A binder at this site on a bacterial antibiotic biosynthesis monooxygenase faces a surface of helices and loops where carboxylates, basic side chains and small nonpolar groups lie close together. Covering the nonpolar groups also strips water from their charged neighbors, which then need other partners. The binder here is a 123-residue nanobody. All structures and outcomes below are predictions from a structural model, plausible but not verified by experiment.

Target sequence: MIVRMWHGRVPTSKAQAYRAFLNERAIPDYQSVVGNVSVYILERKEAKVTHFITMTFWENLDVIKDFAGDDVELAKYYPEDKDFLLEFEPGVVHYEIVGQS

Starting nanobody: QVQLVETGGGLVQAGGSLRLSCAASGSDFSRYNFGWFRQAPGKEREFVATIYAYSRGTYYADSVKGRFTISRDNGKNMVYLQMHSLKPEDTAIYYCAAVRGGGGYLPGEYEYWGQGTQVTVSS

The predicted pose of the binder on its target:
Amino acid sequence: MIVRMWHGRVPTSKAQAYRAFLNERAIPDYQSVVGNVSVYILERKEAKVTHFITMTFWENLDVIKDFAGDDVELAKYYPEDKDFLLEFEPGVVHYEIVGQS
Amino acid sequence: QVQLVETGGGLVQAGGSLRLSCAASGSDFSRYNFGWFRQAPGKEREFVATIYAYSRGTYYADSVKGRFTISRDNGKNMVYLQMHSLKPEDTAIYYCAAVRGGGGYLPGEYEYWGQGTQVTVSS
């Protein structure tokens, strides 16, 4: 099982709206792919900037390619992200799960 | 670049069966996710089924589960929608769609669309 980690930053004044957008737009997108196991959206608020991580769980690399295409390390962005994100990180990080409870 | 052509539509009685075909031309058929969508007069385009390129996984709208089967033949560059137990509410124009990565039930994610084929189910 593989975890895909995307990170982004928004102005804290926009954090609530971006959280709502991620729940409405991104979660259904991840869940539409057969072999997506689960989705977590993580938030860390700072004074002026709020960090978001999408932490998504996938059965294997083939499922991730179905979601992201052949170049799985590229980040996927929605048109609406321009209204929120301070920068567009080009890549994401994948981890193999080697232990769990 | 991909071009999609649907065939196999027609008139069928309720309870009948029909098989739709989607011929894909262009390169890299095996890298594309495919979906079937349909649109009845005066309604929004709705999701029917999807088949993924790498996992070969399939996903169906609840309204067609158990009645419809999506499949693909990478050797012939064909996508199929086998329809059984057809109902009058299945009457619509059926569209084949393709995208490299993503798609699923989300029509806005699909990059290429066919012209559609009419399916009419009489009572």

Residues are numbered sequentially along each chain, without an antibody numbering scheme. All mutations are in the nanobody. Each design is made from and compared with the reference, the best design up to that point, which is initially the starting nanobody.

## Design 1: Tyr52Ile and Ser55Leu

In CDR2, Tyr52 hydrogen-bonds to the backbone of target Ser32 and lies against Val33, Val34 and Asp66, while Ser55 hydrogen-bonds to target Asp66 through both backbone and side chain. The calculation strongly disfavors replacing them with isoleucine and leucine, and finds no reliable binding mode. Neither new side chain can hydrogen-bond, a likely cost, though the pair does not separate their effects.

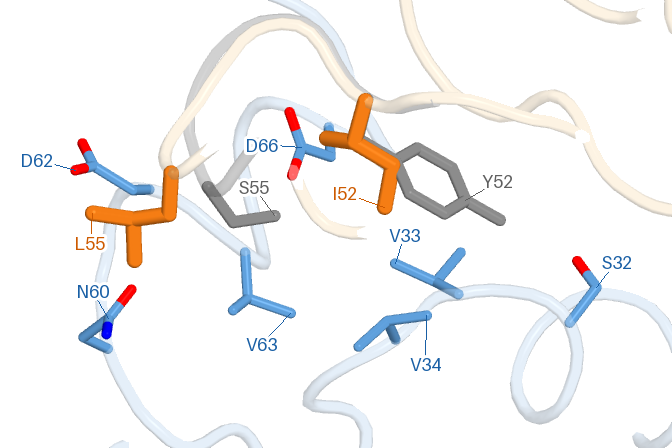
Tyr52Ile and Ser55Leu overlaid on the reference pose near target Ser32, Val34 and Asp66, with old side chains gray, new ones orange and target residues blue. These views use one predicted model apiece and draw its polar contacts as dashes; the discussion ignores those that don't recur across predictions.

## Design 2: Tyr54Arg and Tyr105Ser

Tyr54 in CDR2 rests against target Asp62, Lys65 and Asp66, and hydrogen-bonds to Asp70 and, through its backbone, to Asp66. Tyr105 in CDR3 covers target Pro28 and Ser32. Changing them to arginine and serine is heavily disfavored, leaving the docking uncertain. Arginine might seem suited to the nearby aspartates, but any gain is perhaps outweighed by the loss of aromatic surface at either position.

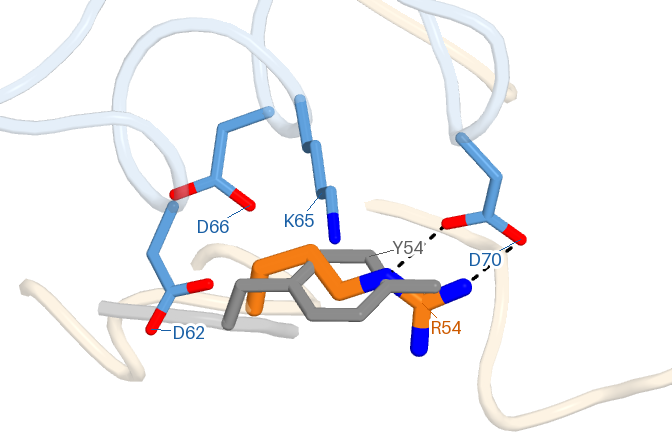
Tyr54Arg with target Asp62, Lys65, Asp66 and Asp70.

## Design 3: Tyr52Lys

Lysine alone replaces the tyrosine that spans target Ser32, Val33, Val34 and Asp66. This design is disfavored by a wide margin, and the model cannot place it with confidence. A flexible, charged chain probably covers the valines less well than a flat ring, even with a carboxylate nearby.

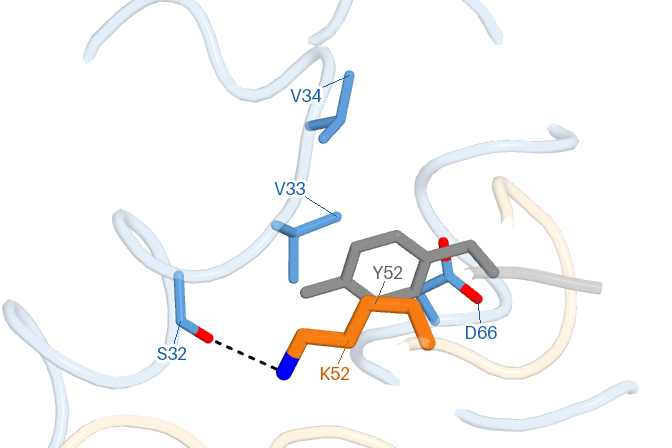
Tyr52Lys with target Ser32, Val33, Val34 and Asp66.

## Design 4: Tyr54Phe and Gly102Leu

Tyr54, hydrogen-bonded to target Asp70, loses its hydroxyl. Leucine replaces Gly102 in CDR3, whose backbone pairs with that of target Asp66 and Phe67. The calculation strongly disfavors the combination and settles on no clear complex. The missing hydroxyl, crowding where the main chains meet, or both could be responsible.

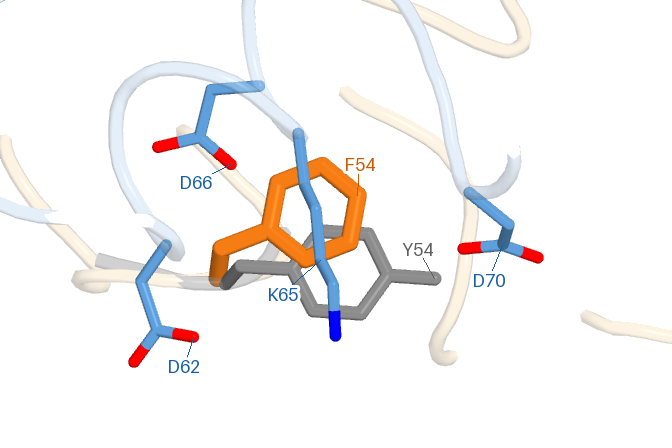
Tyr54Phe overlaid on the reference pose with target Asp62, Lys65, Asp66 and Asp70.

## Design 5: Ser55His and Tyr105Thr

Histidine replaces Ser55, a partner of target Asp66, and threonine replaces Tyr105, which touches target Pro28 and Ser32. The result is sharply disfavored, with no dependable placement of the nanobody. Histidine can donate a hydrogen bond but may be too large for serine's position, and threonine offers the proline less surface. Their shares in the outcome are unknown.

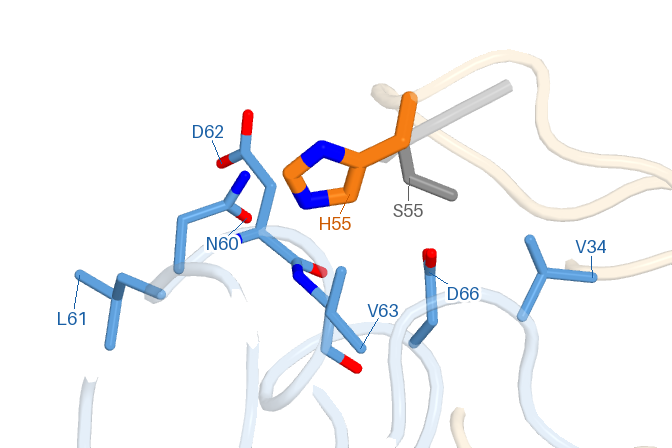
Ser55His overlaid on the reference pose with target Asn60, Asp62, Val63 and Asp66.

## Design 6: Tyr52Gln and Tyr54Arg

Both CDR2 tyrosines are exchanged, removing the ring beside target Val33 and Val34 and the ring beside target Asp62 and Lys65. The calculation heavily disfavors this pair, and its geometry remains unresolved. Glutamine and arginine retain hydrogen-bonding groups, which suggests that polarity cannot stand in for the shape of one or both rings.

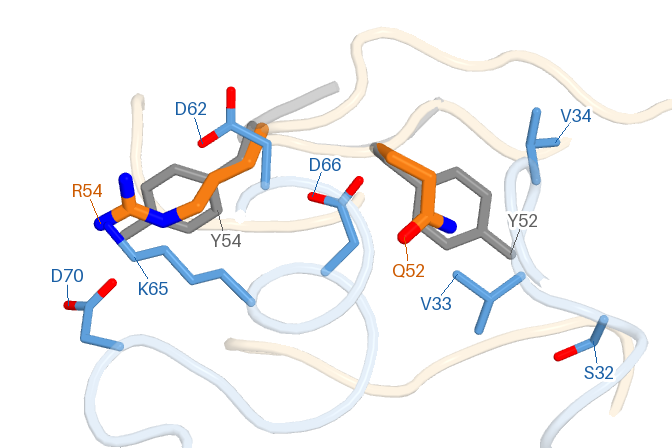
Tyr52Gln and Tyr54Arg overlaid on the reference pose with target Ser32, Val34, Lys65, Asp66 and Asp70.

## Design 7: Leu106Ile

Leu106 in CDR3, which leans against target Asp29, becomes its isomer isoleucine. The calculation is essentially indifferent, and the reference stays. Ile106 touches the same aspartate, so this contact seems insensitive to where the side chain branches.

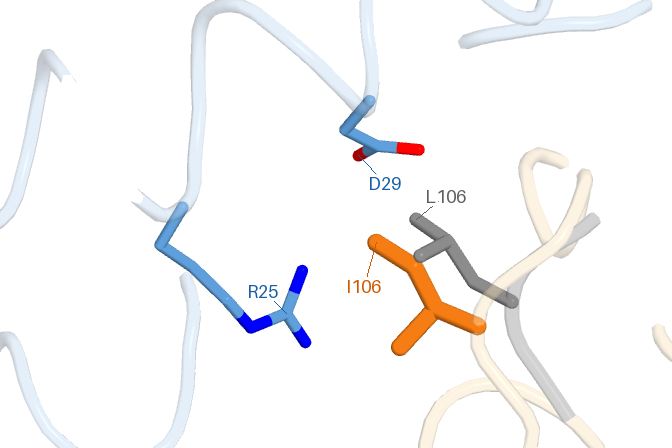
Leu106Ile with target Arg25 and Asp29.

## Design 8: Ser55Leu

The leucine from design 1 is now introduced alone, replacing the serine that hydrogen-bonds to target Asp66. It is strongly disfavored, again without a credible docked structure. This mutation is therefore sufficient for a loss like that of design 1. Leucine probably crowds the carboxylate while depriving it of a donor, and together with design 5 this suggests a need for a small polar residue.

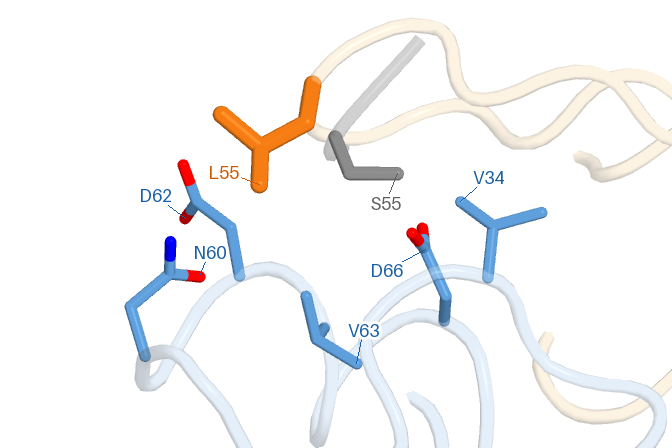
Ser55Leu overlaid on the reference pose with target Val34, Asp62, Val63 and Asp66.

## Design 9: Glu109Phe and Glu111Asp

In CDR3, Glu109 forms salt bridges with target Arg25 and Lys76 but also sits near the like-charged Asp29. Glu111 has no persistent contact with the target. The change to phenylalanine and aspartate is favored by the calculation, and this design becomes the reference.

Phe109 lies against target Arg25, Pro28 and Asp29, while Asp111 makes no lasting contact. Gly102 loses its backbone bond to target Phe67, and Tyr105 leaves target Ser32. Relief of charge repulsion and added nonpolar contact plausibly outweigh the lost salt bridges, although neither mutation is tested alone.

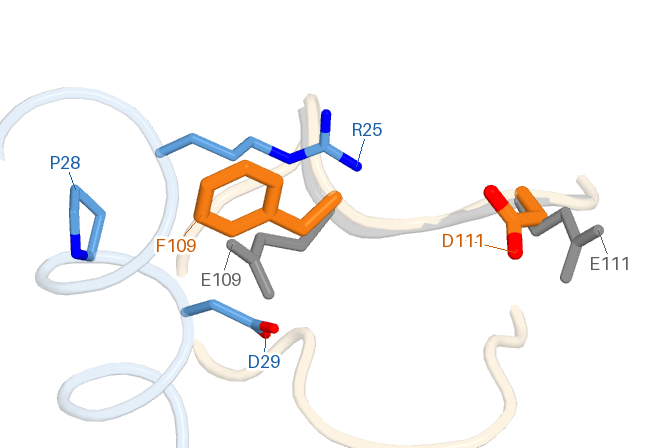
Glu109Phe and Glu111Asp with target Arg25, Pro28 and Asp29, the previous nanobody overlaid on the new pose.

## Design 10: Tyr52Trp and Phe109Leu

In this reference, Tyr52 hydrogen-bonds to the target backbone at Val34 as well as Ser32, and Phe109 covers target Arg25, Pro28 and Asp29. Enlarging the first to tryptophan and reducing the second to leucine is strongly disfavored, and no trustworthy complex emerges. The indole may fit tyrosine's space poorly, or leucine may cover too little of the helix.

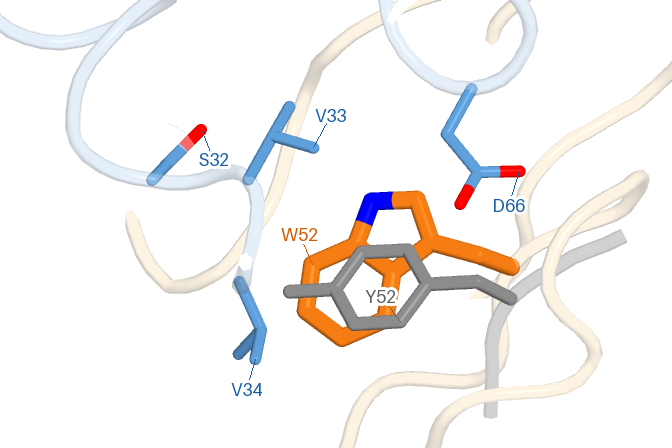
Tyr52Trp with target Ser32, Val33, Val34 and Asp66.

## Design 11: Asn33His

Asn33 in the nanobody's CDR1 hydrogen-bonds to the backbone of target Asp66. Histidine in its place is heavily disfavored by the calculation, which gives no firm orientation for the nanobody. The bulkier, rigid imidazole probably cannot present a donor where the asparagine amide does.

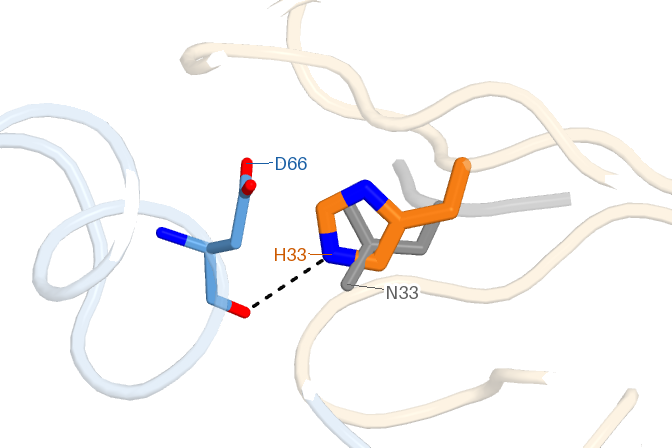
Asn33His with target Asp66.

## Design 12: Tyr52Leu

Leucine replaces Tyr52, which touches target Val33, Val34 and Asp66 and bonds to the backbone of Ser32 and Val34. The calculation disfavors it by a large margin and leaves the binding mode undefined. Leucine is chemically suited to the valines, but it is shorter and has no polar tip, so hydrophobicity alone appears insufficient.

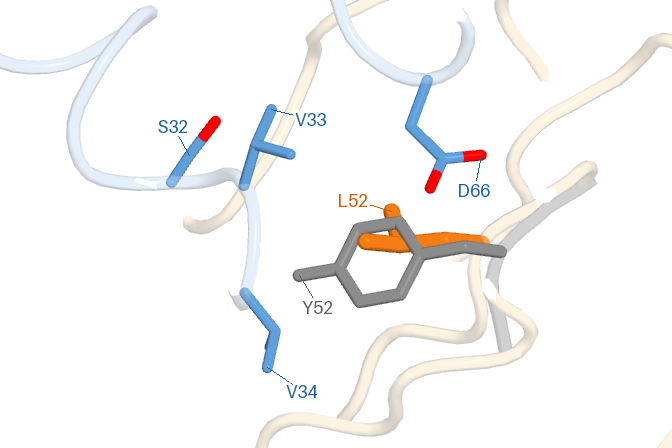
Tyr52Leu with target Ser32, Val33, Val34 and Asp66.

## Design 13: Gly57Arg

Gly57 in CDR2 makes no steady contact with the target, and arginine gives this position a long, positively charged side chain. The mutation is strongly favored by the calculation and is carried forward in the new reference.

Arg57 runs along target Val34 and Val63 and forms a salt bridge with target Glu59. The nanobody's Tyr54 also gains contact with target Gly69. Arginine likely suits this spot because its methylene groups cover the valines while its guanidinium reaches a carboxylate, with no existing side-chain contact sacrificed.

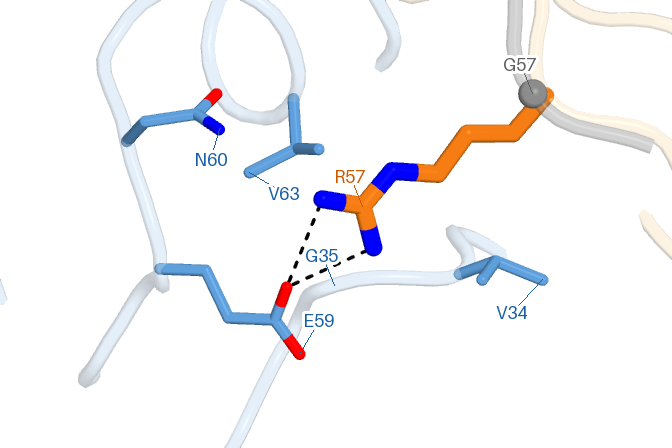
Gly57Arg with target Val34, Glu59, Asn60 and Val63.

## Design 14: Tyr52Pro

With Arg57 present, proline replaces the tyrosine that engages target Ser32, Val33, Val34 and Asp66. This design is strongly disfavored. Pro52 touches only Asp66, and the nanobody loses the hydrogen bonds from the Ala53 backbone to target Asp66 and from Tyr54 to target Asp70. Tyr105 and Leu106 move against target Ser32 without making up the deficit. Besides removing the tyrosine contacts, proline may distort CDR2.

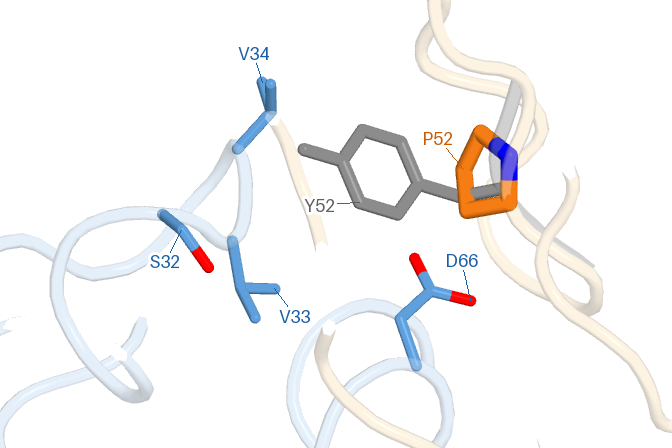
Tyr52Pro with target Ser32, Val33, Val34 and Asp66.

## Design 15: Tyr52Ser

Serine keeps a hydroxyl at position 52 but removes the ring that lies against target Val33 and Val34. The calculation again disfavors the change heavily. Ser52 touches and hydrogen-bonds to target Asp66, but no longer reaches Ser32 or the valines. Tyr105 gains contact with target Ser32, and Tyr54 loses target Gly69. Across the substitutions at position 52, the likeliest reading is that the ring both covers the valines and holds a hydroxyl at the distance the target backbone requires.

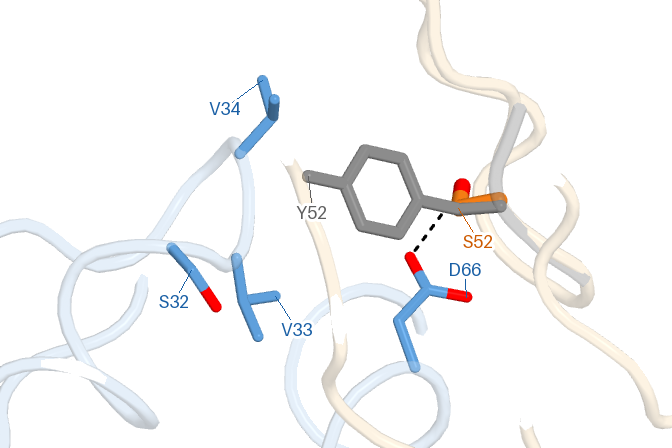
Tyr52Ser with target Ser32, Val33, Val34 and Asp66.

## Design 16: Arg57His

Histidine replaces Arg57, which contacts target Val34 and Val63 and pairs with Glu59. It is disfavored, though less severely than the substitutions at position 52. His57 touches target Val34 and hydrogen-bonds to its backbone, while Tyr52 loses its own bond there and Tyr54 loses target Gly69. The Val63 contact and the salt bridge are gone, probably because histidine is shorter and mostly uncharged.

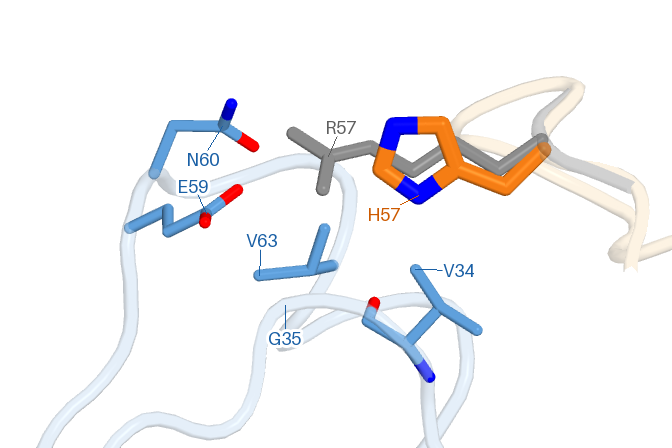
Arg57His with target Val34, Glu59, Asn60 and Val63.

## Design 17: Gly102Ala and Leu106Ile

Gly102, bonded backbone to backbone with target Asp66, gains a methyl group, and Leu106, which now rests against target Pro28, becomes isoleucine. The pair is strongly disfavored by the calculation. Ala102 keeps the backbone bond and touches target Asp29, Ile106 only grazes Pro28, and Tyr54 loses target Gly69.

These modest contact changes do not readily explain so large an effect. The neutral result of design 7 points toward alanine, which could restrict the loop's conformation, but Leu106 had a different partner then, so the attribution is uncertain.

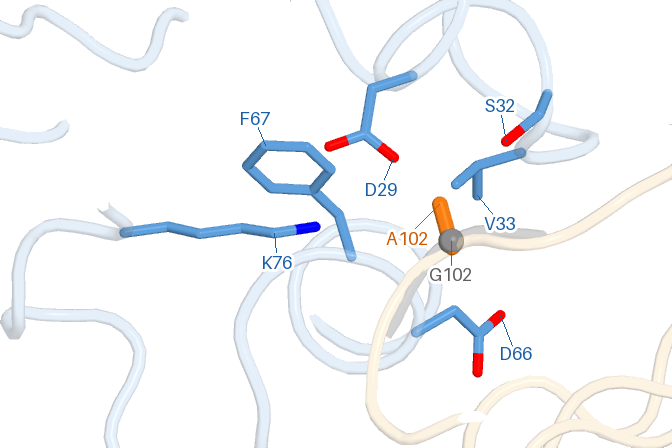
Gly102Ala with target Asp29, Ser32, Asp66 and Phe67.

## The final design and what the target favors

The best design overall is design 13, which carries Gly57Arg, Glu109Phe and Glu111Asp. The calculation strongly favors it over the starting nanobody and models its interface with confidence.

Final nanobody: QVQLVETGGGLVQAGGSLRLSCAASGSDFSRYNFGWFRQAPGKEREFVATIYAYSRRTYYADSVKGRFTISRDNGKNMVYLQMHSLKPEDTAIYYCAAVRGGGGYLPGFYDYWGQGTQVTVSS

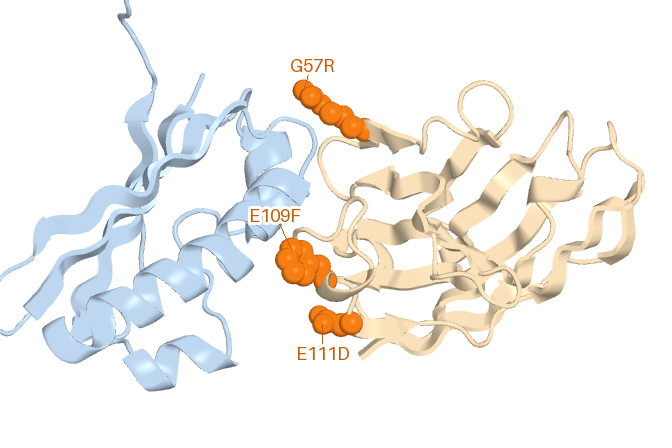
The whole final complex, with the target pale blue, the nanobody pale orange and side chains that differ from the start as orange spheres.

The predictions favor an interface centered on target Asp66, which is hydrogen-bonded by the nanobody's Asn33, Ser55 and the backbone of residues 53 to 55 and 102. Compact polar side chains suit positions 33 and 55. Position 52 calls for tyrosine, which covers target Val33 and Val34 and bonds to the adjoining backbone. Position 57 is best served by a long cationic side chain that crosses target Val34 and Val63 to reach Glu59.

The modelled complex also pairs the nanobody's Arg31 and Tyr54 with target Asp70. Keeping Tyr54 and Gly102 and adopting Phe109, against target Arg25, Pro28 and Asp29, is consistent with the predictions, although these positions are only ever changed alongside others.

The predictions argue against charged, aliphatic or small replacements for Tyr52, added bulk at positions 33 and 55, and a shorter side chain at 57. More tentatively, they discourage any side chain at 102 and a carboxylate at 109, close to target Asp29.